How does a binder grip a surface where charged and greasy side chains lie side by side? The site on this target, a GAF domain-containing protein from the FCB group of bacteria, is largely helical and mixes glutamates, which are costly to strip of water, with aromatic rings and methionine, which are favorable to bury. The binder is a nanobody with three binding loops, CDR1 to CDR3. All structures and outcomes here are computer predictions, not measurements.

Target sequence: MAEKPMYREMMTDLERTVSEGGTAEEVLKAVCDYLCREHPECDWAGYYLVDPSAEGELFLGPYAGAPTEHDRIRFGEGVCGQAASGLKTFLVDDVAEEDNYLSCSPEVRSEIVVPVFHEGVLAGEIDLDSHHISGFGPEDGEFLEWLAGLTAEFADRARKGEGGS

Starting nanobody: QVQLQESGGGLVQAGGSLRLSCAASGRISENLSMGWFRQAPGKEREFVAAVGSFLGITYNADSVKGRFTISRDNAKNTVSLQMNSLKPEDTAVYYCAAGNRLSRSISLYDYWGQGTQVTVSS

Co-folded model of the target and the binder:
């Protein structure tokens, strides 16, 4: 209950962020920057995008936070890969308890990954990391599922190479 | 395990209103997102509206935005669709659906009702 006003404010701000436009990559980057700035548990936010020429792979799109060495992820690998292959949201309360986890940095303790669908086709995923155990809850899942819908067209354009496409 | 039953369909004149209701039965989890889809004759089933279980976040299809309002009552295990300013092109069978996540994508809904007919005459 106390969290509802925070999510409503973020939704309003994110709708404005998306409507102000730019390239697909610029919009997704602005979304990631916003999440890391305004979500109290979000220490890293990024989009992993489905490679249109290799559907079994995700590549790192726009992000905010520390650099990561995982710039490509295969379906089934780690939390993002499992979200892609399972087509569902993954909420991981403690990454140390996860058997199939791709470590991004030693500070990451929890993670949430939400698939992004555009017109019924998987376009990518939103991935948030926290330095706290249980940094995210089921409310974050619903919020990010909403955000996935808001940004789906941009994720699809970004993975396909906006502009000349 | 989850059964959905729609009600409230019928015949209405253009400009009129209807309220659809969907009763969920079985072992209903508060975690299920619920929504409405519709199918006009000769067309594919299309998204109308959805509502989440945790925050009550809603989606509406562009074609119904401002005219249709989805709401849910967890105490009664129901989801409703208030349909105002109805047009002949809203004529369709309306299906209640439930799934594990809030989405516009039909493929992400696992449980379906049998549908209720809405007919809007001009």

Residues are numbered sequentially along each chain, not by an antibody scheme. Every change is to the binder, and each step is made on the running best and compared with it.

Q: What does I57M, in CDR2, do to the starting design?

A: Predicted binding is weaker. I57 rests against the target's M11, E142 and W146, and its backbone hydrogen-bonds to E142. With methionine, the model cannot place the binder reliably. A flexible, unbranched chain may fill this mostly hydrophobic spot less well than compact isoleucine.

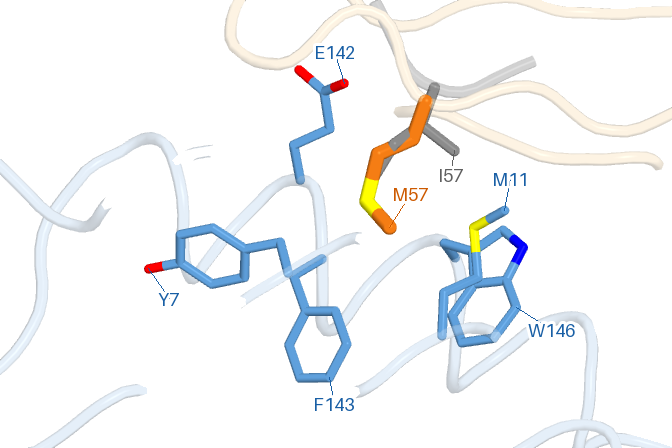
I57M near the target's M11, E142 and W146, with the old side chain gray, the new one orange and target residues blue. Throughout, dashed lines are the polar contacts of just the one model drawn; a bond that most other predictions lack is treated as absent in the text.

Q: How does F54Y/L108E, spanning CDR2 and CDR3, fare?

A: Predicted binding is about the same, so neither change is kept. Like F54, Y54 lies against the target's P138 and E139 and makes a backbone hydrogen bond to E142, which it now also leans on. L108 sits against the target's F117, whereas E108 only grazes F117 and L87. A gain and a loss may cancel, or both may matter little.

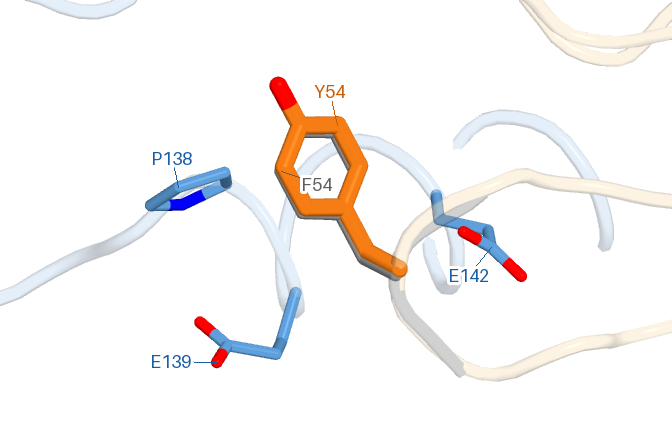
F54Y beside the target's P138, E139 and E142.

Q: What follows from L102V in CDR3?

A: The variant is far less likely to bind, by the model. L102 makes a backbone hydrogen bond to the target's E145, and the valine variant has no dependable pose. Valine has the same backbone groups, but branching so near the main chain might disturb the loop shape that presents them.

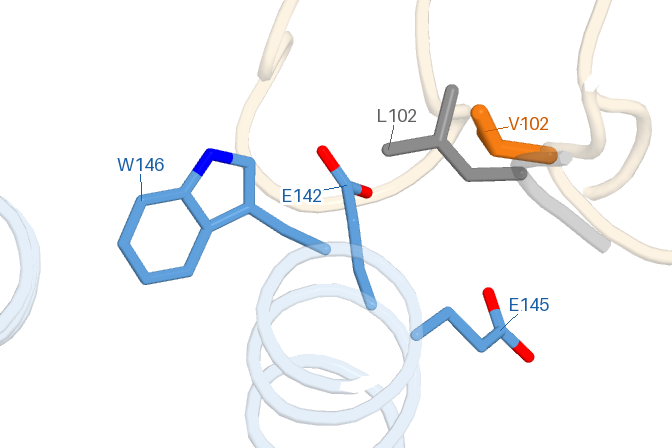
L102V, overlaid on the earlier pose, near the target's E142, E145 and W146.

Q: And L55D, in CDR2?

A: Predicted binding is much weaker. L55 nestles against the target's Y7, E139 and E142, with a backbone hydrogen bond to E142. The variant's position is uncertain, but aspartate would remove hydrophobic surface and put a negative charge beside two glutamates, a likely source of repulsion.

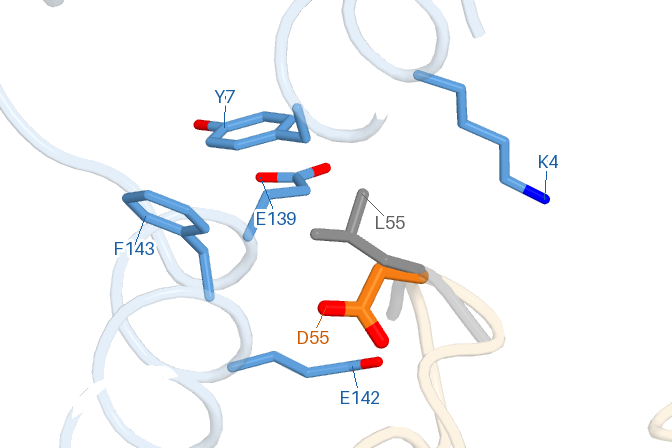
L55D, overlaid on the earlier pose, near the target's Y7, E139 and E142.

Q: What happens with F54P/R101K, in CDR2 and CDR3?

A: By the model, this pair is less likely to bind. The starting design has F54 against the target's P138 and E139, and R101 against F117 and E145; the variant yields no trustworthy arrangement. Proline lacks a backbone NH and so might break the hydrogen bond from position 54 to E142, but lysine's share of the loss cannot be separated out.

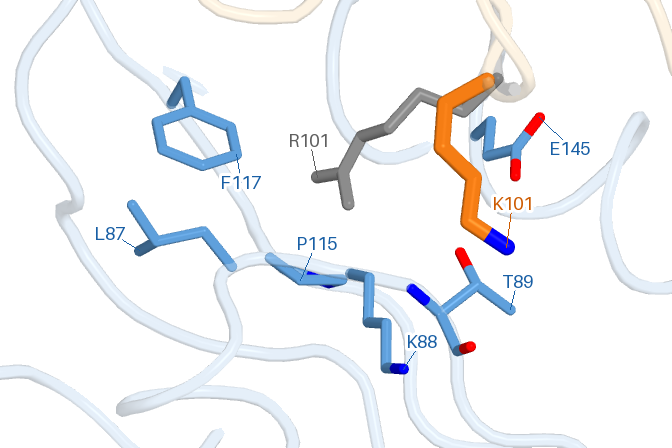
R101K, overlaid on the earlier pose, near the target's P115, F117 and E145.

Q: Where does S105V, in CDR3, lead?

A: Predicted binding is stronger, and this becomes the running best. Serine and valine both merely brush the target's F117 and G120, so the contacts do not explain the gain. A small hydrophobic group may suit the neighboring ring better than a hydroxyl does.

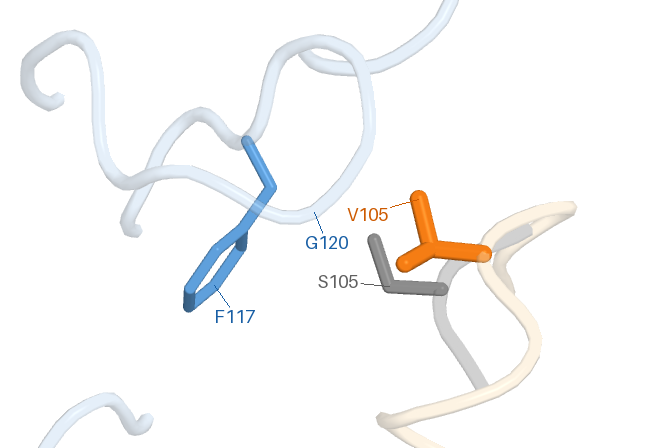
S105V beside the target's F117 and G120.

Q: With V105 in place, what is the effect of G52E in CDR2?

A: The design becomes much less likely to bind, by the model. G52 lies just within reach of the target's E142, and the glutamate variant finds no convincing placement. A side chain here may crowd the loop, and this one would also bring like charges together.

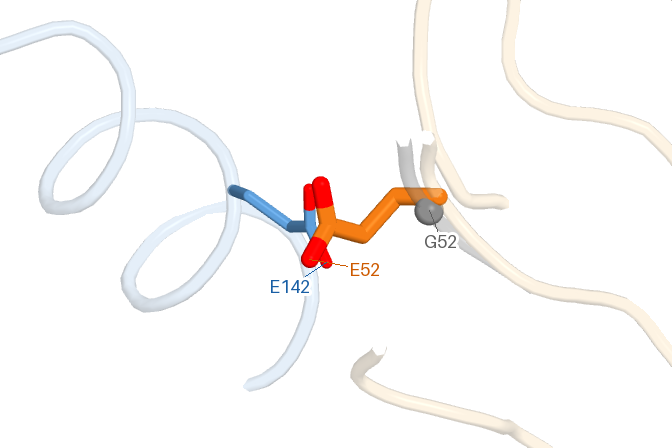
G52E, overlaid on the earlier pose, near the target's E142.

Q: How does R101S, in CDR3, compare?

A: Predicted binding is far stronger, and S101 joins V105 in the running best. R101 lies along the target's F117 and E145 and, in this comparison, hydrogen-bonds to the backbone of P115. Serine gives up that reach and hydrogen-bonds to E145, while the binder's L55 gains contact with the target's F143. Removing a bulky side chain may let the whole binder settle more snugly.

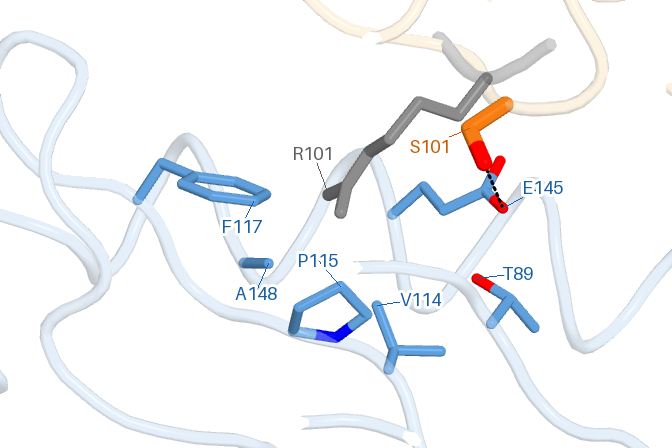
R101S near the target's P115, F117 and E145.

Q: What does the model make of I57L in CDR2?

A: It predicts weaker binding. Leucine keeps isoleucine's contacts with the target's M11, E142 and W146, including the backbone hydrogen bond, so the contacts offer no explanation. Since methionine also falls short, isoleucine's particular branching may matter beyond its hydrophobicity.

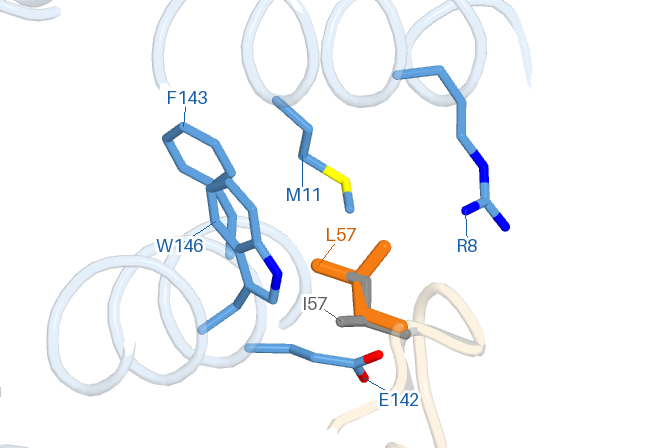
I57L near the target's M11, E142 and W146.

Q: What comes of V105F in CDR3?

A: This variant is less likely to bind, by the model. In the running best, V105 now rests on the target's F117; phenylalanine touches that ring too and spreads onto E119 and G120. The added contact does not pay off, perhaps because a large ring fits awkwardly against this polar turn.

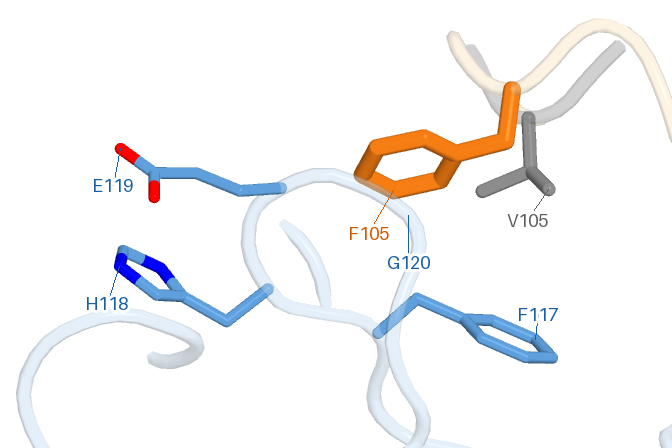
V105F beside the target's F117, E119 and G120.

Q: How does I28T/F54W, in CDR1 and CDR2, turn out?

A: The model predicts stronger binding, and both changes enter the running best. Neither residue at position 28 touches the target consistently. W54 keeps the contacts of F54 with the target's P138 and E139, and the backbone hydrogen bond to E142. A broader ring could cover the proline better, but neither change is tested alone, so the credit belongs to the pair.

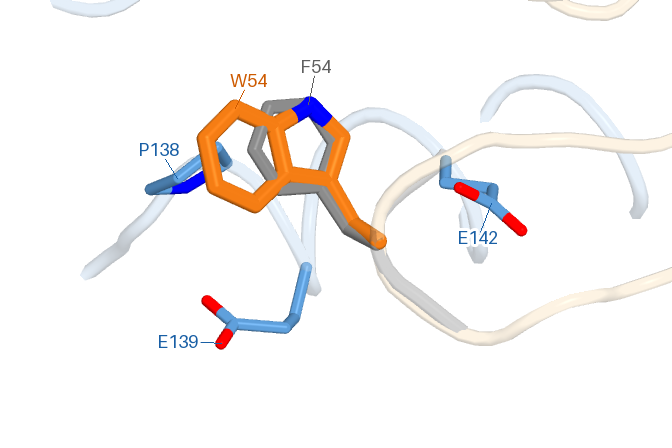
F54W beside the target's P138, E139 and E142.

Q: What about S53Y in CDR2?

A: The design is about as likely to bind as before, by the model, and serine stays. Both residues hydrogen-bond to the target's E142 through the backbone, and the ring adds no contact. The main chain seems to do the work here.

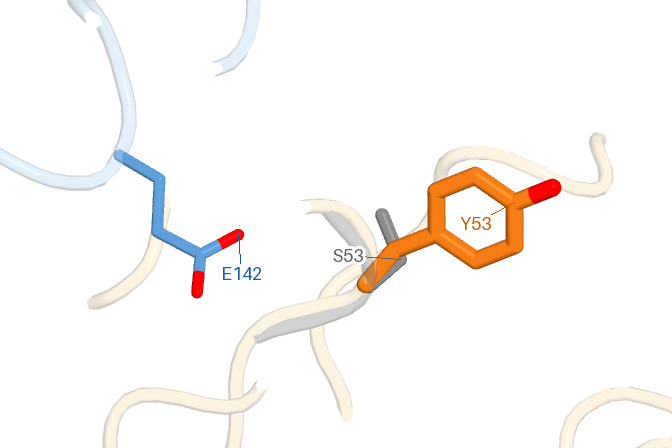
S53Y near the target's E142.

Q: What does S101R, in CDR3, do to the current running best?

A: It makes predicted binding far weaker. S101 here only skims the target's T89 and E145. Arginine presses against K88 and E145, and the binder's L102 loses its side-on contact with the target's E142. Together with the opposite swap, this suggests that arginine's bulk, and perhaps its charge near K88, outweighs any attraction to E145.

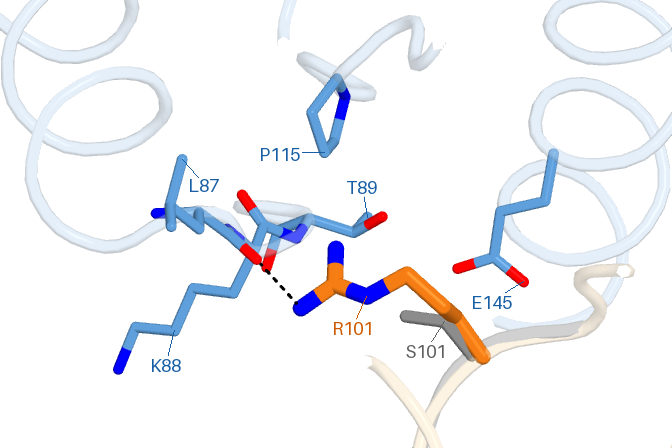
S101R near the target's K88, T89 and E145.

Q: What is the result of I57K in CDR2?

A: The model rates binding as far less likely. Isoleucine's seat against the target's M11, E142 and W146 gives way to an uncertain pose. Lysine might seem a partner for E142, but it probably brings a charge into a hydrophobic spot while also losing the branched shape.

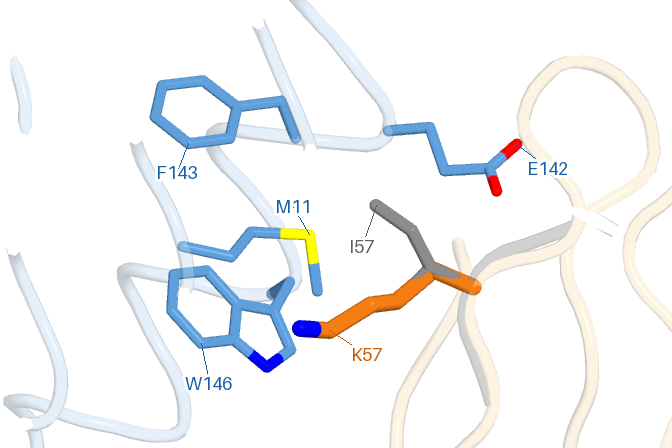
I57K, overlaid on the earlier pose, near the target's M11, E142 and W146.

Q: How does L55M/S101A, in CDR2 and CDR3, perform?

A: Predicted binding weakens, and the running best stands. M55 keeps leucine's contacts with the target's Y7, E139, E142 and F143, along with the backbone hydrogen bond. A101 sits against the target's E145, which serine only skims, and the binder's I57 gains contact with F143. The contacts do not account for the loss; methionine's flexibility or the missing hydroxyl could each contribute.

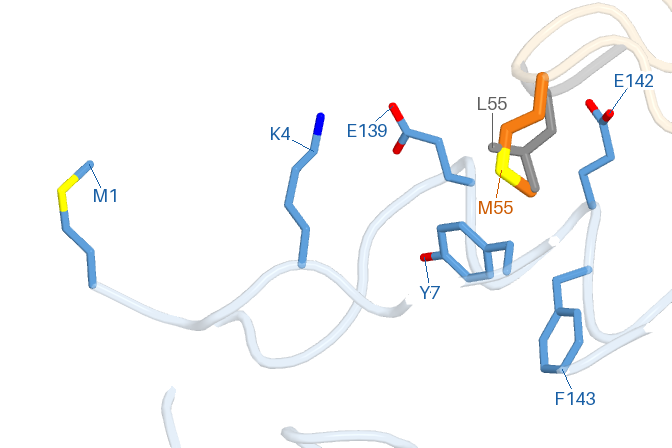
L55M near the target's Y7, E139, E142 and F143.

The best design overall carries I28T/F54W/R101S/S105V. Its predicted binding is far stronger than that of the starting nanobody, and its interface is modelled with confidence.

Final nanobody: QVQLQESGGGLVQAGGSLRLSCAASGRTSENLSMGWFRQAPGKEREFVAAVGSWLGITYNADSVKGRFTISRDNAKNTVSLQMNSLKPEDTAVYYCAAGNSLSRVISLYDYWGQGTQVTVSS

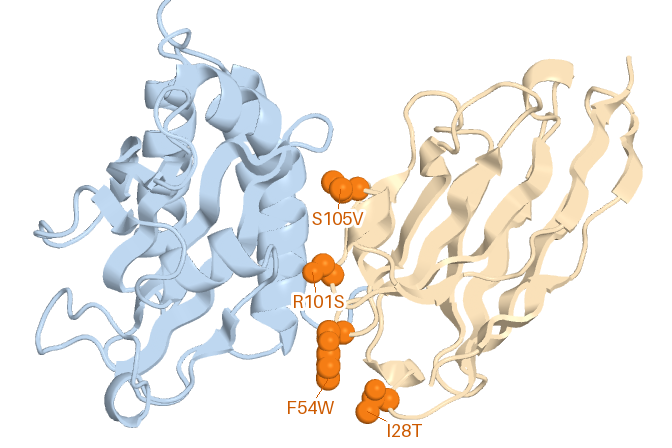
The whole final complex, with the target pale blue, the binder pale orange and side chains that differ from the start as orange spheres.

The predictions favor a binder that meets this target's glutamates with its backbone and the hydrophobic surface with well-fitted side chains. In CDR2, positions 53 to 57 all make backbone hydrogen bonds to the target's E142. Around that anchor, the model favors an aromatic ring at 54 over the target's P138 and E139, leucine at 55 against Y7 and F143, and isoleucine at 57 against M11 and W146. Position 53 accepts serine or tyrosine. The binder's Y59, never varied, lies on the target's W146 and hydrogen-bonds to the backbone of E145, W146 and G149.

In CDR3, the predictions favor a small serine at 101, leucine at 102 with its backbone bonded to the target's E145, and a modest hydrophobic valine at 105, which shares the target's F117 with the binder's L108. They disfavor acidic residues at 52 and 55, lysine or even close relatives of isoleucine at 57, arginine at 101, valine at 102 and phenylalanine at 105. Proline at 54 is suspect, though tested only in a pair. On this acidic site, neither a positive charge nor additional contacts guarantee stronger predicted binding.